Mutating a nanobody against a CheY-like receiver domain

The target is a response regulator receiver domain protein (CheY-like) from Alphaproteobacteria: MLSGSCVLVVEDDPLIAMVICDNVESVGGTVAGPFSTVGEALTFLTQAKIDAAIVDANLRDRDVTPLALFLMETAIPFIVYSAAGLPPELHAQHPDLPLVMKPGKPLERLFALLRNGATDAL

The starting nanobody, numbered sequentially rather than by an antibody scheme, is: ELQLVESGGGLVQAGGSLTVSCAASGRPVSEFILGWSRQAPGKERELVAVIFKRGALDYADTVKGRFTISRDNAKNTLYLQMNSLKPEDTAMYYCAAIIRERELIIYWGQGTQVTVSG

Folding the sequences together gives this model.
Amino acid sequence: MLSGSCVLVVEDDPLIAMVICDNVESVGGTVAGPFSTVGEALTFLTQAKIDAAIVDANLRDRDVTPLALFLMETAIPFIVYSAAGLPPELHAQHPDLPLVMKPGKPLERLFALLRNGATDAL
Amino acid sequence: ELQLVESGGGLVQAGGSLTVSCAASGRPVSEFILGWSRQAPGKERELVAVIFKRGALDYADTVKGRFTISRDNAKNTLYLQMNSLKPEDTAMYYCAAIIRERELIIYWGQGTQVTVSG
């Protein structure tokens, strides 16, 4: 359950973003964003707090790598939701990052991660 | 408790260079993700550079190739070297330090003004 949780959504396809945001809100969560660029998301993260994130692997300005590093270093649970998989260097350094391939269900995977997140480090 | 104080802002001509500094006290900067944001009048704040704890760097496209973020752990100071300055770089520049303990904590300085003329 995401009731009371703030979920960052970073996705450059507006229809996919709308579906993800609707799904988060349907289970009692609130949405930060949606943002279509890594730069917007990072700027937001320096100004506000979030509980979890669902992020595309490639965004309008650059790939997800700096955003993923931020989320990992701040211990914010996240799912990469991608049509093509992780960027190659990110995959090489962090092969176990939680990934859901489109058109999968990233919110269900995020729930699983949150249930285990108190004991796991990313 | 961390305190951050920016310095080194000023007036510079287009094409010039300037380095701004952020002196930290209370805790080592090596514990934090460190960054520089800027805000021009009437514009939203923009994160322009970040250095992660393990040393990876990222830059906004608007400054990539012209700005360099660095830190000196011995002096407990963060730097932003700005080269090839343009009038659109005119802004208040803020340093930030981000850490996760029980919760996410974000420390900000009070800012230093950079004005690029001509």
């Amino acid at each position: 359950m995401l009731s009371g949780s703030c979920v960052l959504v970073v996705e450059d396809d507006p229809l996919i973003a709308m579906v993800i945001c609707d799904n988060v809100e349907s289970v009692g969560g609130t949405v930060a964003g949606p943002f279509s660029t890594v730069g917007e998301a990072l700027t937001f993260l320096t100004q506000a707090k979030i509980d979890a994130a669902i992020v595309d692997a490639n965004l309008r300005d650059r790939d997800v790598t700096p955003l993923a590093l931020f989320l990992m270093e701040t211990a914010i649970p996240f799912i990469v939701y991608s049509a093509a998989g992780l960027p190659p260097e990110l995959h090489a350094q962090h092969p176990d990052l939680p990934l859901v391939m489109k058109p999968g269900k990233p919110l269900e995977r995020l729930f699983a991660l949150l249930r285990n997140g108190a004991t796991d480090a990313l | 408790e961390l305190q951050l104080v920016e310095s080194g802002g000023g007036l510079v001509q287009a094409g010039g260079s300037l380095t701004v500094s952020c002196a930290a006290s209370g805790r080592p900067v090596s514990e934090f993700i460190l960054g520089w944001s800027r805000q021009a009048p009437g514009k939203e704040r923009e994160l322009v550079a970040v250095i992660f704890k393990r040393g990876a760097l990222d830059y906004a496209d608007t400054v990539k190739g012209r700005f360099t973020i660095s830190r000196d752990n011995a002096k407990n100071t963060l730097y932003l070297q700005m080269n090839s300055l343009k009038p659109e770089d005119t802004a208040m520049y803020y340093c930030a330090a981000i850490i996760r303990e029980r919760e996410l904590i974000i420390y900000w300085g009070q800012g230093t003004q950079v004005t690029v003329s001509g």

All the structures and binding outcomes here come from computation, and none has been measured.

Round 1 makes I33L in CDR1, and predicted binding deteriorates sharply. The binder's Ile33 rests against Phe70 and Glu73 on a target helix, whereas with leucine the nanobody cannot be placed reliably at all. The two side chains are the same size, so the site probably cares about shape, though there are no new contacts to check this against. Ile33 stays.

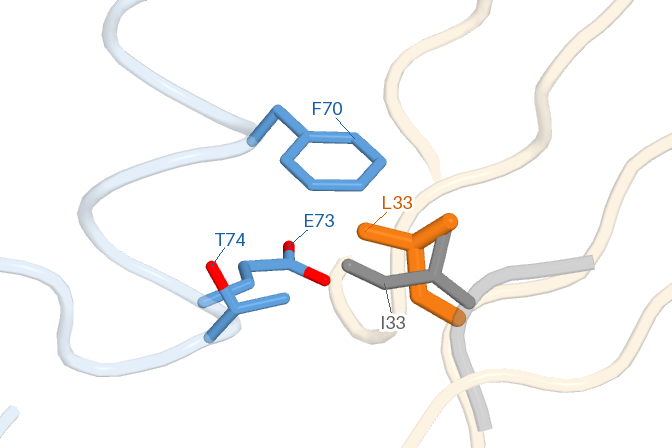
I33L beside target Phe70, Glu73 and Thr74, with the old side chain in gray, the new one in orange and target residues in blue. Only one of the repeated predictions is pictured each time, with dashes for its possible hydrogen bonds; the text goes by what most predictions agree on, which may be fewer bonds.

In round 2, predicted affinity after L104M in CDR3 stands above that of the starting design. Leu104 touches target Lys49 and Thr74, and its backbone hydrogen-bonds to that lysine. Methionine gives up the bond but keeps both neighbours and also reaches target Phe70. Its flexible, unbranched chain may settle more easily against the ring. Met104 enters the working design, the best so far and the basis for the next mutation.

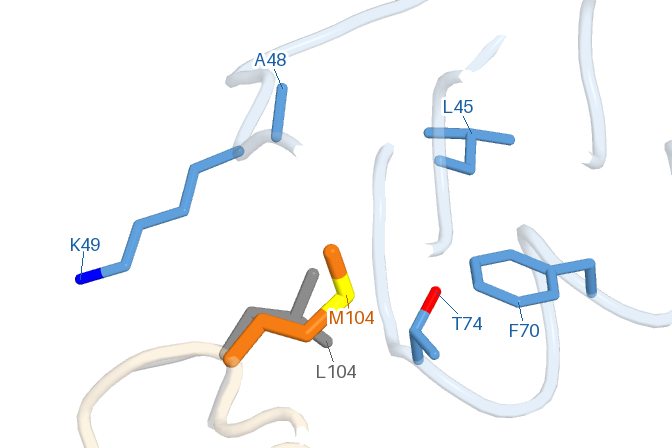
L104M among target Leu45, Ala48, Lys49, Phe70 and Thr74.

Round 3 concerns E103R, next door in CDR3, and modelled binding worsens greatly. Glu103 forms a salt bridge with target Lys49, and arginine replaces that attraction with two positive charges close together. The binder's Lys53 gains a hydrogen bond to the backbone of target Glu73, but this apparently cannot pay for the charge reversal. Glu103 is kept.

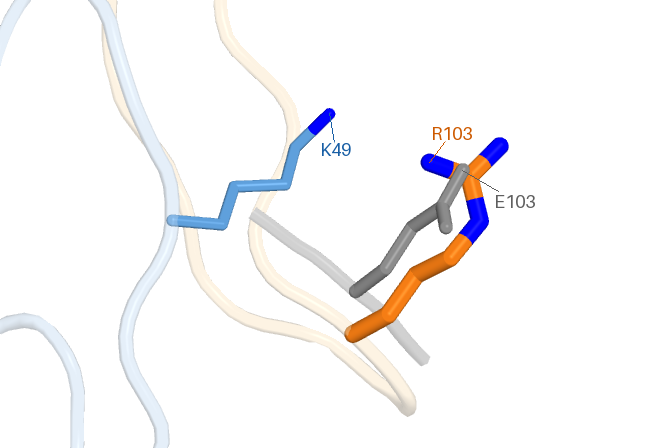
E103R and target Lys49.

What R100Y does in round 4 is reduce predicted binding severely. Arg100, in CDR3, lies against target Thr74 and hydrogen-bonds to its backbone at the end of the helix. The tyrosine variant yields no trustworthy complex. A rigid ring may not fit where a flexible chain does, but that is a guess, and the mutation is dropped.

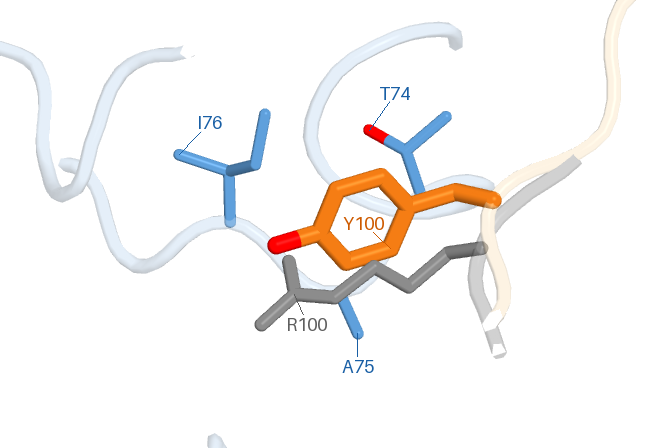
R100Y near target Thr74, Ala75 and Ile76.

Modelling M104W in round 5 suggests much poorer binding to the target. Met104 sits among target Lys49, Phe70 and Thr74, and with tryptophan there the binding mode becomes uncertain. The simplest inference is that the indole is too bulky for the space. The working design keeps methionine.

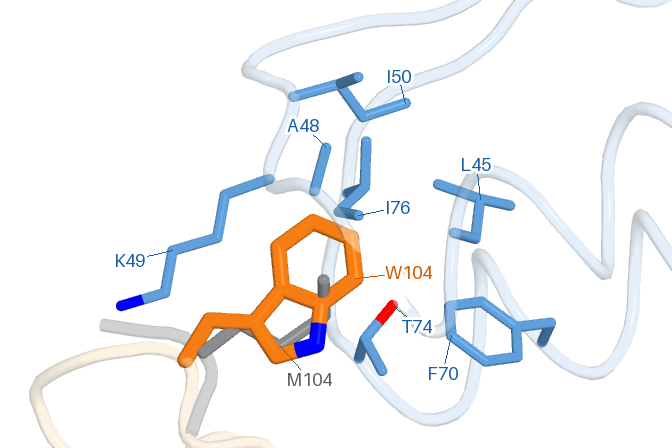
M104W with surrounding target residues, including Lys49, Phe70, Thr74 and Ile76.

The takeaway for round 6, K53V in CDR2, is that predicted binding improves. Lysine and valine both lean on target Glu73 and hydrogen-bond to it through the binder's main chain, so that bond needs no positive side chain. What is new is a main-chain bond from the binder's Arg54 to the same glutamate. Beta-branched valine restricts the backbone and may hold the loop in a shape that suits this bond. Val53 is carried forward.

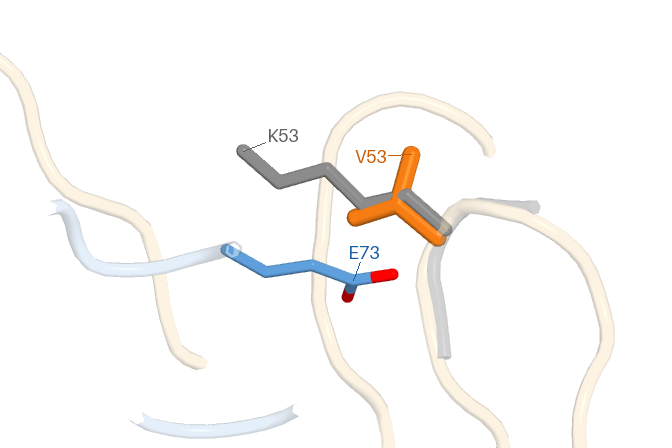
K53V beside target Glu73.

In round 7, computed affinity after I33V falls far below that of the working design. Valine still meets target Phe70 and Glu73, as isoleucine does. Elsewhere, however, the binder's Arg54 loses its bond to Glu73, and the binder's Lys64 comes close to the similarly charged target Arg62. Removing a single methyl group may let the whole nanobody sit a little differently. Ile33 is retained.

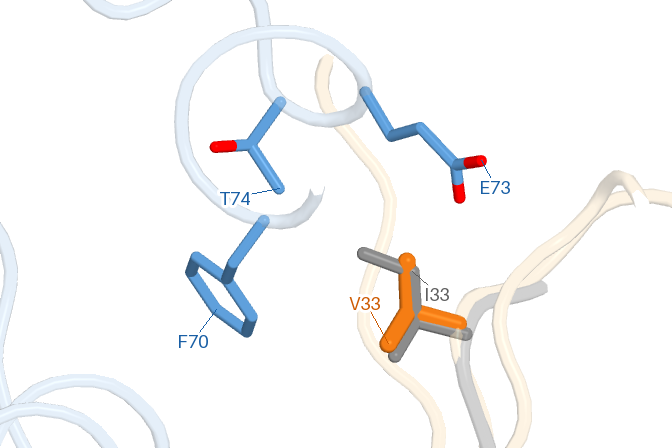
I33V with target Phe70, Glu73 and Thr74.

Round 8 turns to I106T in CDR3, and modelled binding improves. Ile106 contacts target Thr46 and Gln47, at the end of the other helix in the site. Threonine lets go of Gln47 but stays against Thr46 and hydrogen-bonds to its backbone. Carbonyls at a helix's C-terminal end often lack partners, which plausibly makes a hydroxyl useful here. The salt bridge from binder Glu103 to target Lys49, which comes and goes between models, also reappears. Thr106 joins the working design.

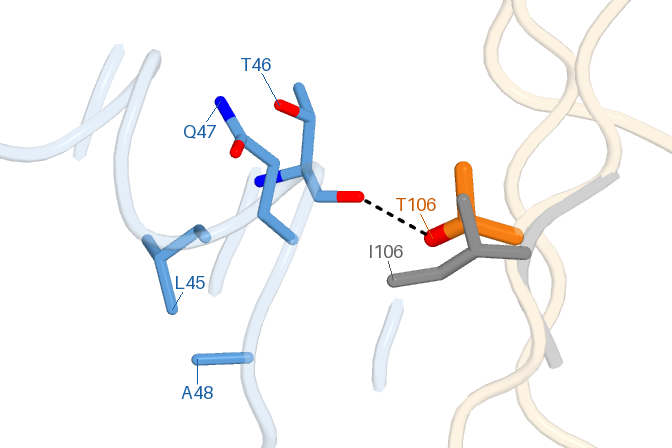
I106T alongside target Leu45, Thr46, Gln47 and Ala48.

What T106Q does in round 9 is leave predicted binding about where it was. Glutamine still touches target Thr46, but its hydrogen bonding moves to the backbone of target Leu45 and Ala48. Thr46 in turn picks up a contact from binder Ile98 and a bond to its backbone from binder Trp108. These additions bring no clear gain, perhaps because a longer side chain costs more to immobilize. Threonine stays.

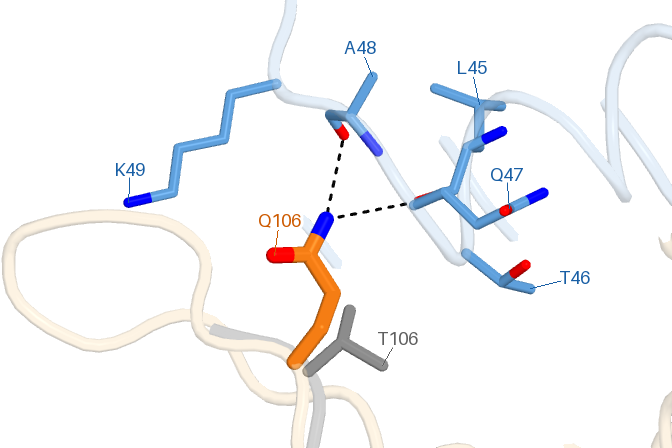
T106Q and the target stretch from Leu45 to Lys49.

Modelling D58E in round 10 points to far weaker binding. Asp58, in CDR2, pairs with target Arg62 and rests on target Pro66, and glutamate preserves both interactions. The visible difference is that binder Lys64 again approaches Arg62. The extra methylene may force a shift that brings the positive charges together, although the direct contacts do not explain so large a loss. Asp58 remains.

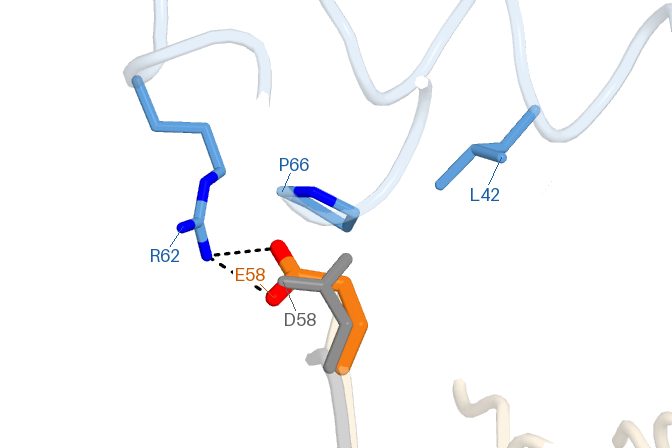
D58E near target Leu42, Arg62 and Pro66.

For R102L in round 11, the upshot is that predicted binding holds steady. Neither arginine nor leucine makes a lasting contact with the target from this CDR3 position, which probably explains why so drastic a change in chemistry matters so little. Binder Asp58 gains some packing against target Arg62 without evident benefit, and the mutation is not adopted.

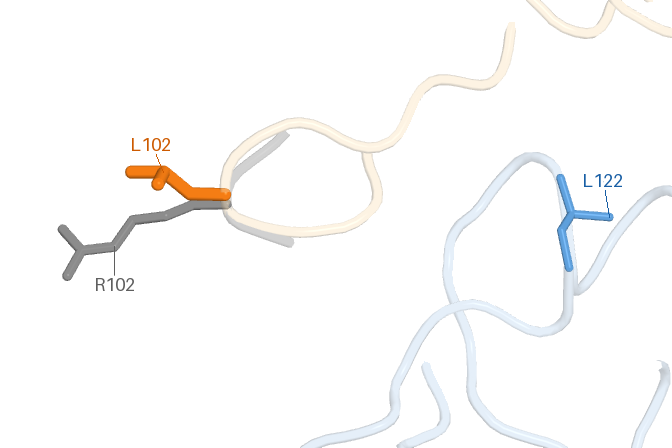
R102L shown with target Leu122.

In round 12, expected affinity after M104I is roughly level with that of the working design. By now Met104 contacts target Phe70 and Thr74. Isoleucine keeps Thr74 and trades Phe70 for target Ile76, apparently an even exchange of one hydrophobic partner for another. Met104 is left in place.

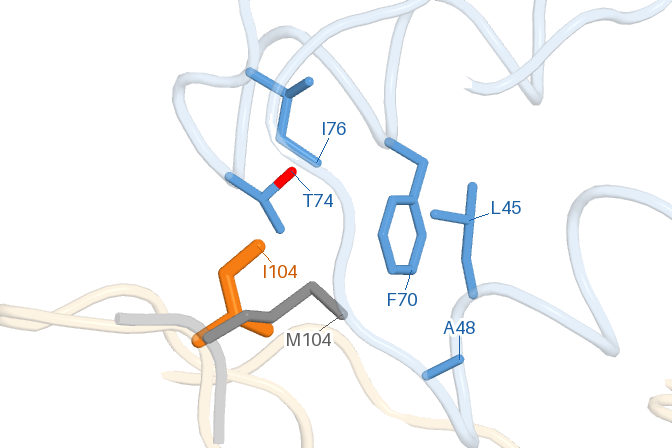
M104I among target Leu45, Ala48, Phe70, Thr74 and Ile76.

Round 13 brings E103P, and computed binding worsens markedly. Proline can lie against target Lys49, but it has no charge with which to maintain the glutamate's salt bridge, and it may also distort CDR3. Binder Arg100 gains a contact with target Ala75, to no apparent effect. Since both proline and arginine fare badly at 103, the negative charge is probably what matters, and Glu103 stays.

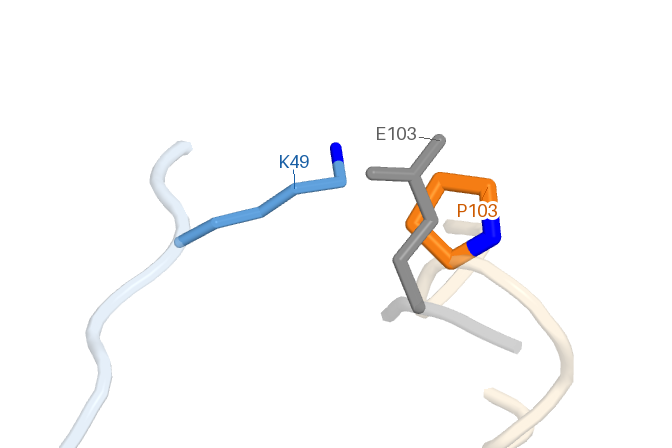
E103P next to target Lys49.

What M104L does in round 14, in restoring the original residue, is leave modelled binding essentially unchanged. Leucine now touches target Phe70 and Thr74 just as methionine does, whereas in the starting design it misses Phe70. Methionine's advantage in round 2 therefore seems to depend on the rest of the binder, and reaching the ring may have counted for more than the sulfur. The working design continues with Met104.

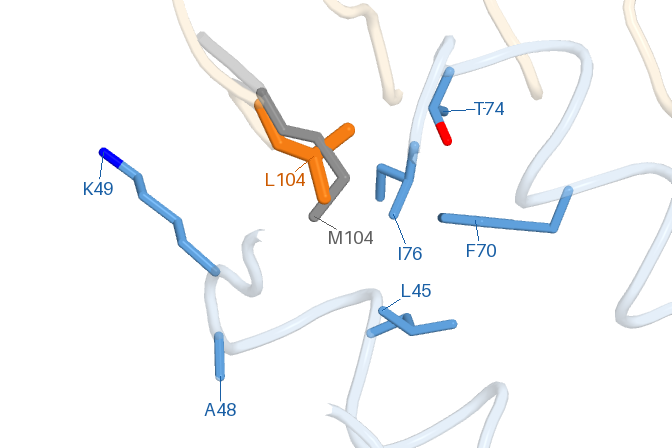
M104L with nearby target residues, including Lys49, Phe70 and Thr74.

Modelling R100T in round 15 suggests little change in binding. Arg100 at this stage rests on target Thr74 and hydrogen-bonds to the backbone of both Thr74 and Ala75. Threonine keeps the packing and the bond at Thr74, losing only the bond to Ala75. Charge and length thus look dispensable here, although the tyrosine of round 4 shows that a hydroxyl alone is not enough. Arg100 is kept.

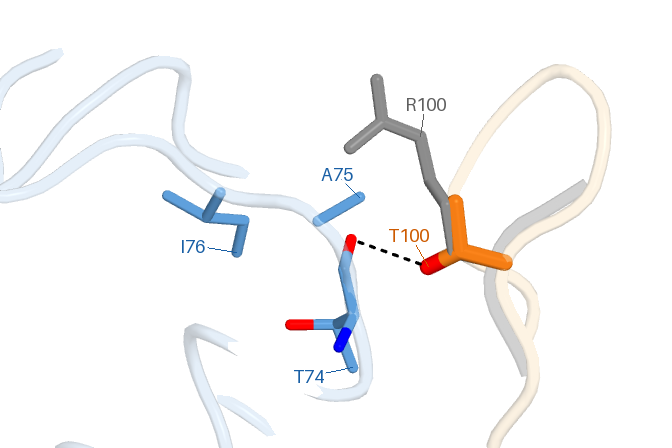
R100T beside target Thr74, Ala75 and Ile76.

The takeaway for V53Y in round 16 is that predicted binding deteriorates steeply. Tyrosine retains valine's packing and main-chain hydrogen bond with target Glu73, but the bond from binder Arg54 disappears. That bond arrives with K53V and also vanishes with I33V, so it may mark a well-seated CDR2 that the large ring disturbs. Val53 remains.

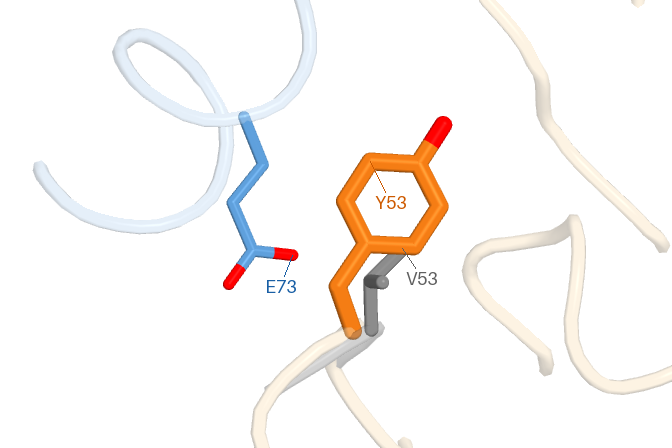
V53Y and target Glu73.

The best design overall is K53V+L104M+I106T, which has a confidently modelled interface and is predicted to bind far better than the starting nanobody. Its sequence is: ELQLVESGGGLVQAGGSLTVSCAASGRPVSEFILGWSRQAPGKERELVAVIFVRGALDYADTVKGRFTISRDNAKNTLYLQMNSLKPEDTAMYYCAAIIREREMITYWGQGTQVTVSG

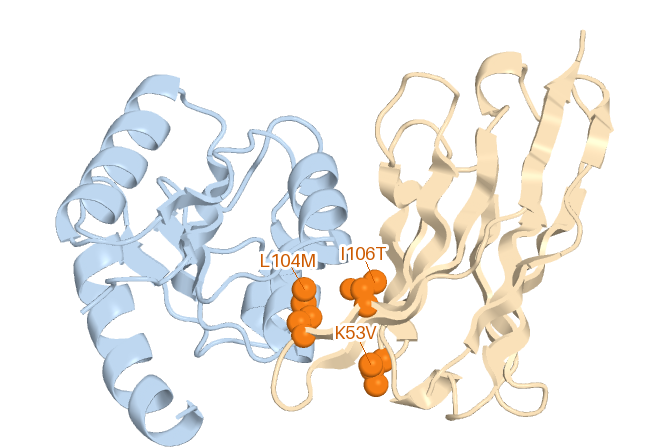
The whole final complex, with the target in pale blue, the binder in pale orange and the side chains of K53V+L104M+I106T as orange spheres.

The predictions favor a binder that covers target Phe70 with well-fitted hydrophobic side chains, here Ile33, Phe52, Ile98 and Met104, while framework Leu47 and Trp108 meet the helix bearing target Thr46. Of these, only positions 33 and 104 are tested by mutation. Position 33 prefers isoleucine even over its close relatives, whereas 104 accepts methionine, leucine or isoleucine in the final background.

Around that core, the models favor hydrogen bonds to the target's helix ends, from threonine or glutamine at binder position 106 and arginine or threonine at 100. They favor a compact valine at 53, with the main chain of both Val53 and Arg54 engaging target Glu73. They also favor acids opposite the target's basic residues, Asp58 for Arg62 and Glu103 for Lys49, while binder position 102 appears to matter little. The changes to avoid are the large aromatics tried at 53, 100 and 104, loss of the acid at 103, a longer acid at 58, and leucine or valine at 33.